Researcher: The target is a Fis family transcriptional regulator.

Target sequence: MRWDSLFSDLEAQFSAERALEKESEIADRARIELAGIELADRLRGSAGTEIKIVMVDGDVIRGELGHVGSEWLVLTEGARQWLVPYTSVLSYQGLGRVSLRPSSRIQHSLGIASALRALSRDRSELVVHLKVRTGDGYKLHGVIDRVGRDHFDLAVVPHGEARRAGNVAAVMTVPFGSFAALCSAGSQDFRGGGN

Starting binder: SFEDRFLDLYERLMEAFKNGSPDFARVFEQLEDLWFEVIDEFWESTDEDERRELEELLDAIDRVLDKFGLPATNFWPNRRRRWA

Here is the predicted structure of the unmutated complex.
Amino acid sequence: MRWDSLFSDLEAQFSAERALEKESEIADRARIELAGIELADRLRGSAGTEIKIVMVDGDVIRGELGHVGSEWLVLTEGARQWLVPYTSVLSYQGLGRVSLRPSSRIQHSLGIASALRALSRDRSELVVHLKVRTGDGYKLHGVIDRVGRDHFDLAVVPHGEARRAGNVAAVMTVPFGSFAALCSAGSQDFRGGGN
Amino acid sequence: SFEDRFLDLYERLMEAFKNGSPDFARVFEQLEDLWFEVIDEFWESTDEDERRELEELLDAIDRVLDKFGLPATNFWPNRRRRWA
């Protein structure tokens, strides 16, 4: 493989850093003073458990808490995945007592734009839930094409159709502050056809 | 070349990662930008050998980015339907 030596170096450096972080994490699992606990620490400590969140628009999402980023979290609700900015959540139900500090400053330094860029590179079909009055007309379906510093472009594709570069009906520019959540369209893709 | 830029950014990223440098996020973003420049070239190319080389480069960049960022394969249950 043309890049094999780079991949070997990547794995070696990453494994060494993860080993150091694992040792630090074990030490940090000791008791944390209650007054010093931040919400994200509780979220990290509850990863892998089912929680219920109440969104700013009143909607409720229930799912297994997965990745906890610097500005967002991921919930798995059956076959659907949700990416939810912290600013979109009014309340959490089901958080445990365990708290975890971030394992490294590197993880903490990557913002929501990087998460969106990962979704764009993956060409994932998404449902964007906008921060507006409730109503089905405020959902956008598509694939993220570009991610700026404070906005992203969504290439709108007809619901249930393949996600091809040539199948774009419109491009919608969405400021980060305008969406409440992103939901995967993975169950539709499982029909065995979606590109 | 794209490959020279990738190797340079990779080296800088790994150094920032190892040292805990505050530059990590900036270098990571530059690598993300490179990926998007390469995908644009991939879509424009009609040469089969060039497309194969660009696709390999895209996969290499993506593998590096996925180690540190949102690991799409671990979060999203469904498939990359890539460019290819």

Modeller: Every structure and every effect on binding here is a computed judgement of a predicted interface, not a measurement.

Researcher: What does W76F do in the binder's C-terminal loop?

Modeller: It comes out level with the starting design in the prediction, so W76 stays. The tryptophan lies against target Q81, L119, L126 and S184. Phenylalanine keeps those neighbours and adds target S124 and C183, which suggests that a smaller aromatic ring can cover this partly hydrophobic patch about as well.

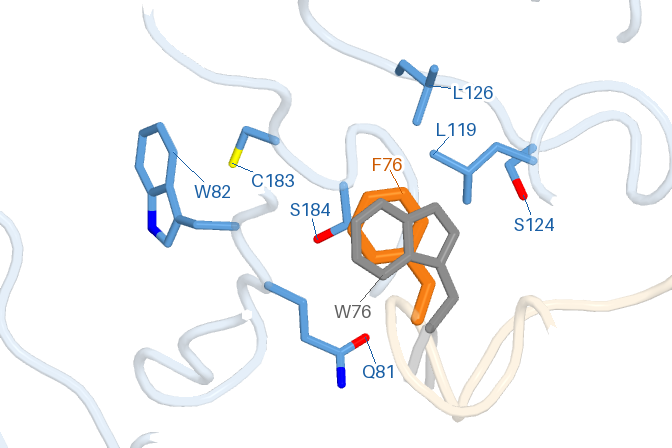
Binder edit W76F, with the old side chain in gray, the new one in orange and target residues, including Q81, L119, L126 and S184, in blue. Only one of the repeated predictions is pictured each time, with dashes for its possible hydrogen bonds; the text follows the consensus of the predictions, so the two can differ.

Researcher: And E29D, in the binder's helix 2?

Modeller: That variant falls far behind and is set aside. Glutamate forms salt bridges with target R117 and R149, while the shorter aspartate reaches only R117. Nearby, binder E32 loses its hydrogen bond and packing with target S114, though it gains a salt bridge to target R121. Since the charge is unchanged, reach and the rearrangement around E32 are plausible causes.

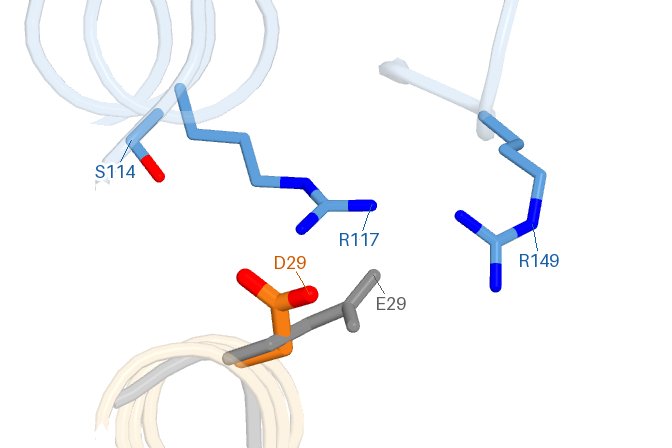
Binder edit E29D with target S114, R117 and R149.

Researcher: Further along that helix, how does W35Q fare?

Modeller: It comes out far behind in the prediction, and W35 remains. Tryptophan rests against target R121. Glutamine still touches that arginine and even hydrogen-bonds to it, but binder E29 loses its salt bridge to target R149, and binder F75 its backbone hydrogen bond to target Q81. A broad aromatic face suits arginine's flat, charged end, and a hydrogen bond seems a poor substitute.

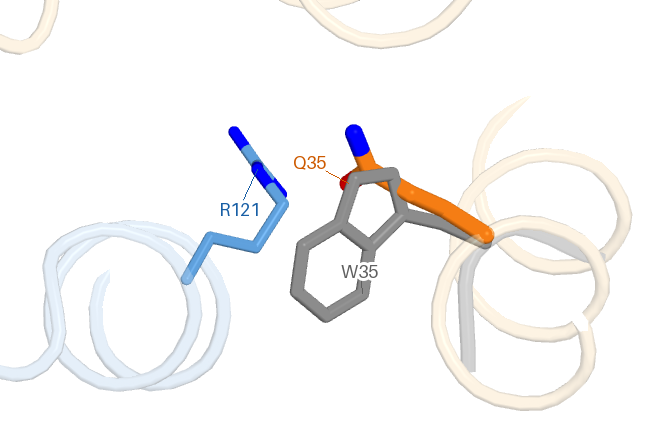
Binder edit W35Q beside target R121.

Researcher: What about P77K in the loop?

Modeller: The prediction is essentially unchanged, so proline stays. Its contact with target Q81 gives way to a hydrogen bond from lysine to the backbone of target A185. Binder N74 and F75 make new contacts with Q81, which may compensate.

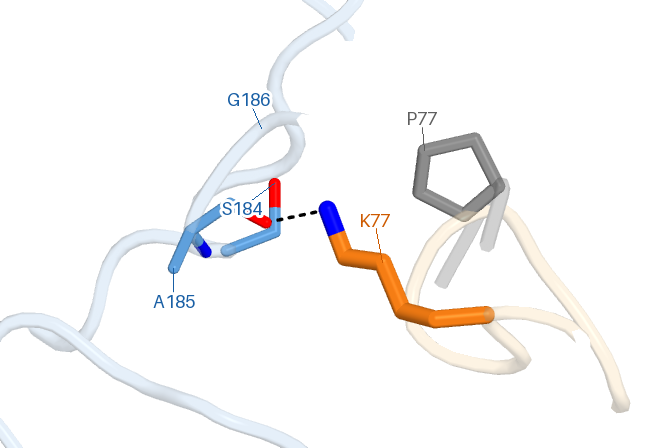
Binder edit P77K with target S184, A185 and G186, the old binder overlaid on the new pose.

Researcher: How does R79K, in the same loop, compare?

Modeller: It ends up about even and is not carried forward. Either side chain only grazes target D122, so the edit preserves the positive charge and disturbs little.

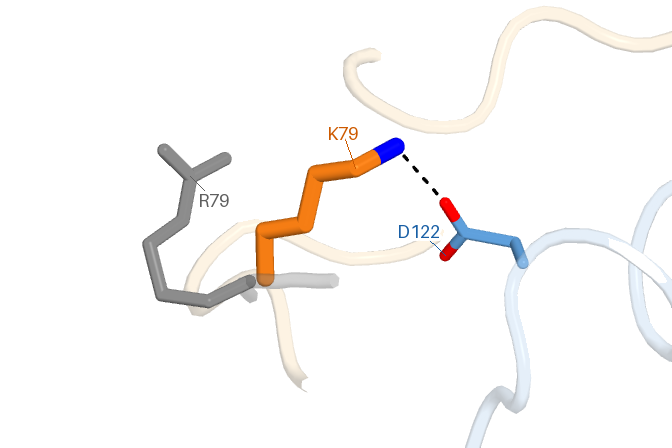
Binder edit R79K near target D122.

Researcher: What happens with F24L in helix 2?

Modeller: This variant draws level, leaving F24 in place. Phenylalanine touches target I106 and L110, whereas leucine reaches only I106. Binder F28 and F68 also come against I106, while binder E29 loses its salt bridges and E32 gains another. Leucine is still hydrophobic, and with its neighbours' help it may cover the patch adequately.

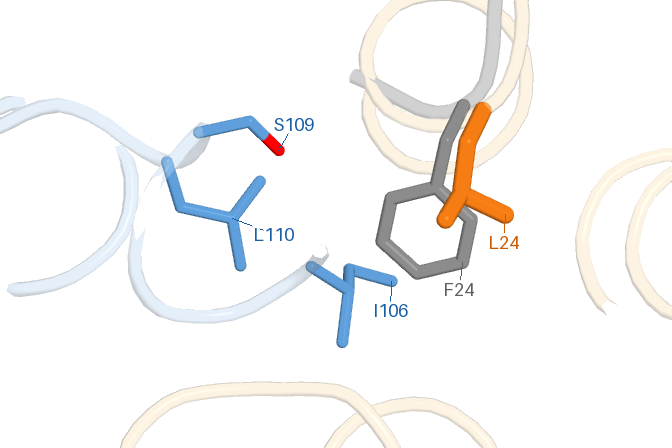
Binder edit F24L with target I106, S109 and L110.

Researcher: And L7F, in helix 1?

Modeller: Neither ahead nor behind, so the binder keeps L7. Leucine sits against target W3, and phenylalanine finds no consistent contact with the target. That loss may cost little because the starting binder also surrounds W3 with E3, F6, L57 and A60.

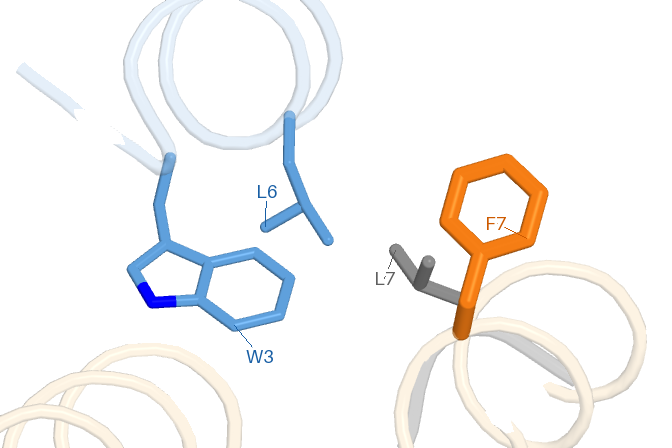
Binder edit L7F with target W3 and L6.

Researcher: What does the loop edit R80K give?

Modeller: Much the same prediction, and the edit is not kept. Arginine only brushes target D122, and lysine has no regular partner on the target, so there appears to be little at stake in this swap.

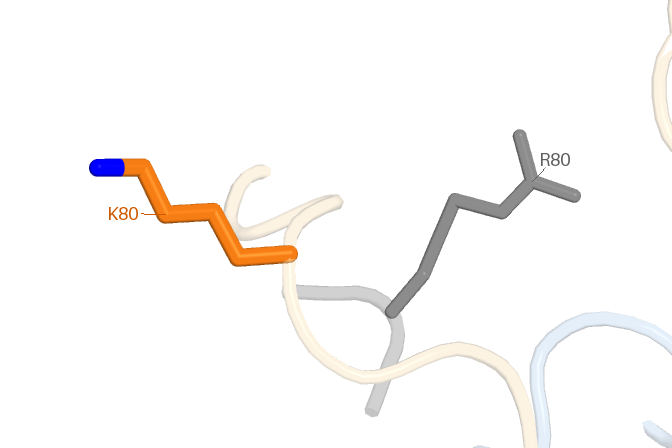
Binder edit R80K, the old binder overlaid on the new pose, with no target residue near enough to draw.

Researcher: In helix 3, what comes of L65D?

Modeller: It lands far behind, so L65 stays. Leucine lies against target R121, and aspartate keeps that contact while adding a salt bridge. Elsewhere, binder Y10 loses packing with target D9 and L10, and binder L70 with target H67. One reading is that this site needs nonpolar surface: stripping water from a carboxylate can cost more than a salt bridge repays. Aspartate is also less suited to a helix.

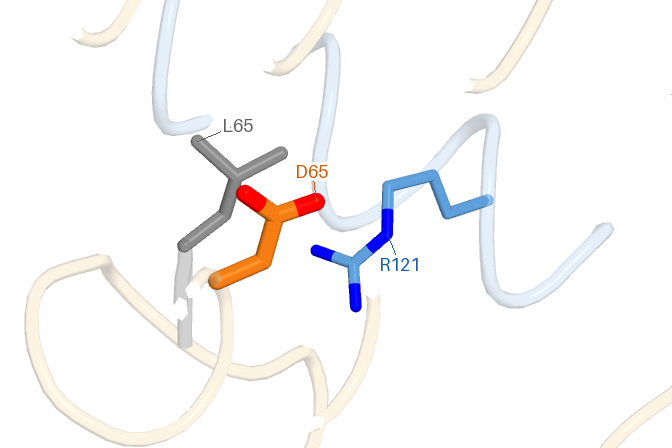
Binder edit L65D beside target R121.

Researcher: How about M14K in helix 1?

Modeller: It comes out ahead in the prediction and becomes the best design so far. Methionine touches target L10 and Q13. Lysine keeps Q13, gives up L10 and forms a salt bridge with target D9. Binder F17 also gains contact with target Q107, while binder Y10 loses a hydrogen bond to the backbone of target L6. Lysine probably fits because its long stem can still pack while its tip meets an acid.

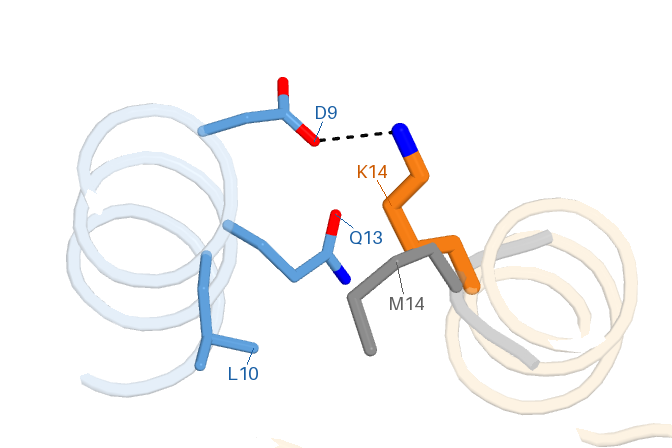
Binder edit M14K with target D9, L10 and Q13.

Researcher: With K14 in place, what does W35D do?

Modeller: The variant is far behind the best design so far and is dropped. Despite its opposite charge, aspartate hardly reaches target R121, which the tryptophan lies against. The salt bridges from binder D62 to target R121 and from binder E29 to target R117 also disappear. As with glutamine, losing the large ring seems to unsettle this arginine-rich region.

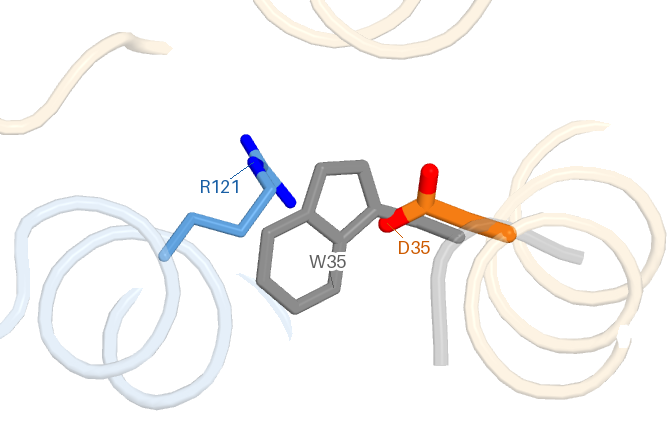
Binder edit W35D with target R121.

Researcher: And K67N, in helix 3?

Modeller: It comes out level, and K67 is retained. Lysine lies along target L10 and F14, with a salt bridge to target E11 and a backbone hydrogen bond to target Q107. Asparagine keeps only the contacts with L10 and F14, suggesting that the polar links add little here.

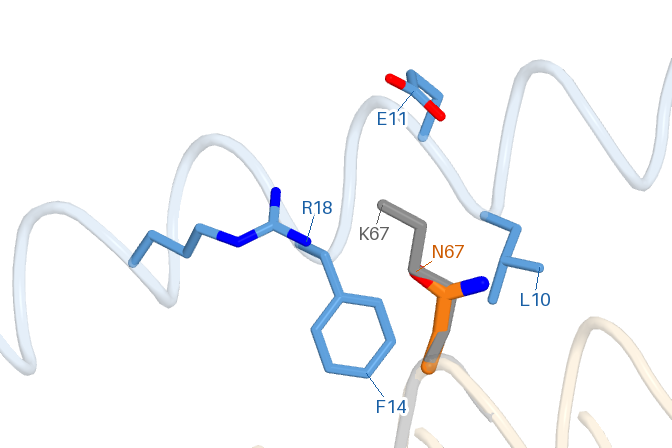
Binder edit K67N with target L10, E11, F14 and R18.

Researcher: What is the result of L70G, just after helix 3?

Modeller: This one moves ahead, so G70 joins K14 in the best design so far. Before the edit, leucine touches target W72; glycine merely skims target Q107. The loop settles differently, bringing binder A72 against target L110 and binder T73 against target S114. Against that, binder F75 loses its backbone hydrogen bond to target Q81, and binder D62 nears the like-charged target D122. The benefit is probably indirect, with glycine's small size and flexibility letting its neighbours fit better.

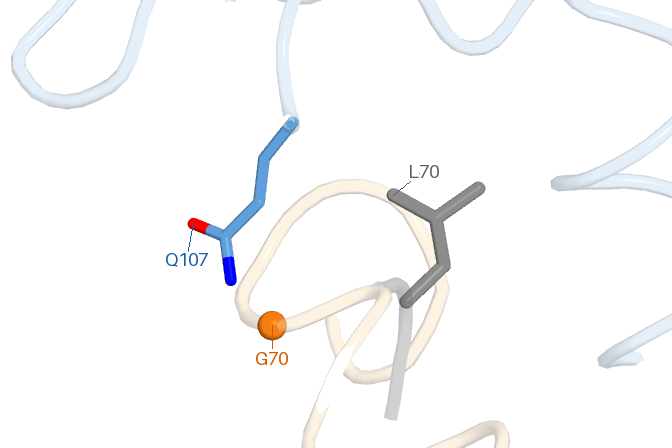
Binder edit L70G near target Q107, the old binder overlaid on the new pose.

Researcher: Back in helix 2, how does F24K do?

Modeller: It comes out behind, so F24 stays. Lysine holds the contact with target I106 but loses target L110. Leucine loses L110 too and stays level, so that alone is an unlikely explanation. More plausibly, a charge is unwelcome beside these hydrophobic residues.

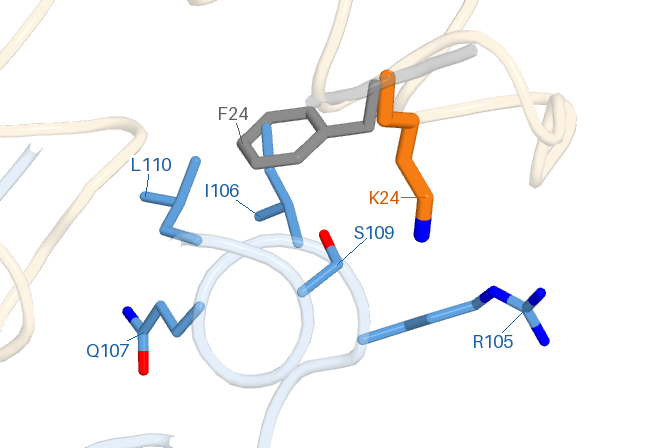
Binder edit F24K with target residues including R105, I106 and L110.

Researcher: What about W35V?

Modeller: The prediction puts it behind, and tryptophan stays. Valine still touches target R121, but binder F36 and D40 lose their packing and salt bridge, respectively, with target R146. Taken with glutamine and aspartate, this suggests that neither polarity nor a small hydrophobic group replaces the broad ring.

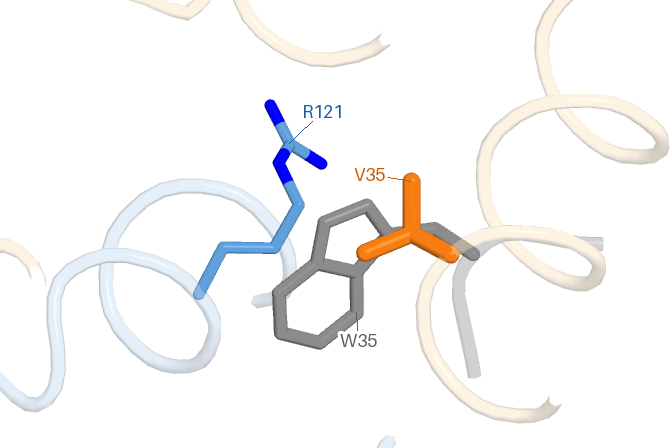
Binder edit W35V beside target R121.

Researcher: How does G70E compare in the loop?

Modeller: It trails the best design so far, which keeps G70. Like glycine, glutamate makes only glancing contact with target Q107, and it also brushes target H67. Binder P71 shifts from H67 to Q107, binder T73 leaves target S114, and binder W83 loses a hydrogen bond to the backbone of target R121. With glycine ahead of both leucine and glutamate, the loop may sit best without a side chain here.

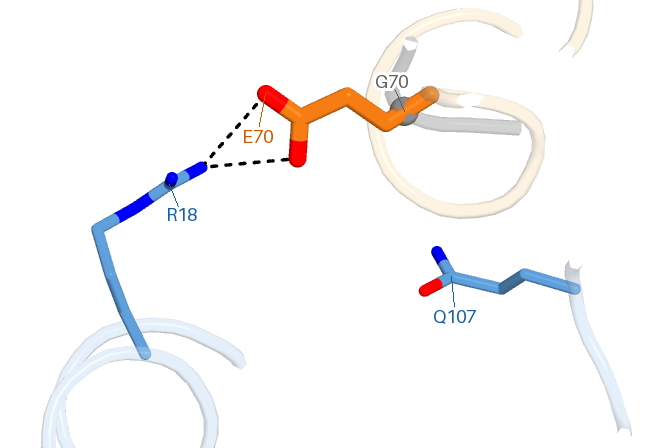
Binder edit G70E with target R18 and Q107.

Researcher: And P77D?

Modeller: It makes no real difference to the prediction and is not adopted. Proline rests against target Q81, while aspartate scarcely reaches it. Lysine is also level here, so this position seems tolerant of either charge.

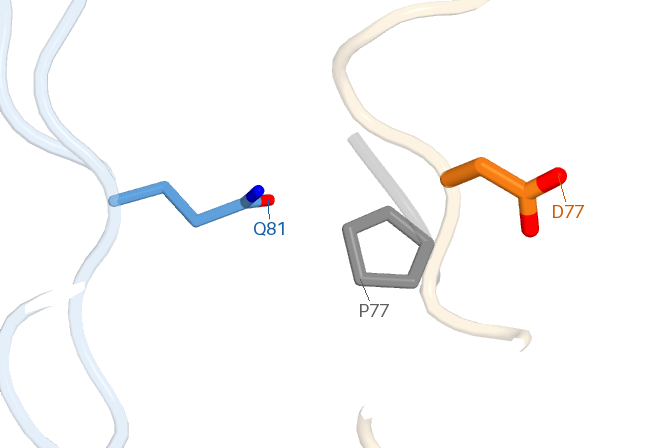
Binder edit P77D near target Q81.

Researcher: Which design is best overall?

Modeller: The one carrying M14K and L70G. It comes out far ahead of the start, and its interface is predicted with confidence.

Its sequence: SFEDRFLDLYERLKEAFKNGSPDFARVFEQLEDLWFEVIDEFWESTDEDERRELEELLDAIDRVLDKFGGPATNFWPNRRRRWA

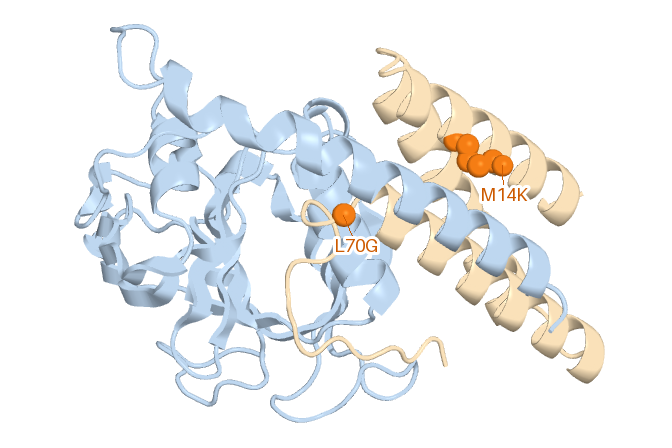
The whole final complex, with the target in pale blue, the binder in pale orange and the M14K and L70G positions marked by orange spheres.

Researcher: What does this target want from a binder?

Modeller: The predictions favor large nonpolar side chains around the target's arginines, with acids alongside. Binder W35 and L65 lie against target R121, while binder D62 and D66 supply the salt bridges. Near target R117, binder position 29 does far better with glutamate than with aspartate.

Along the target's N-terminal helix, the predictions favor lysine at binder position 14, paired with target D9. Binder F6, Y10, F17 and F68 provide aromatic contacts along that helix, though no variant tests them. Binder position 24 is best kept hydrophobic, facing target I106 and L110. In the binder's loop, glycine is favored at 70, and either tryptophan or phenylalanine serves at 76. Binder positions 7, 67, 77, 79 and 80 tolerate the edits tried.

The predictions argue against shrinking binder W35, shortening E29, placing lysine at 24 or putting leucine or glutamate at 70. They also disfavor trading a hydrophobic contact for aspartate, as at binder positions 35 and 65, even with a target arginine right beside it.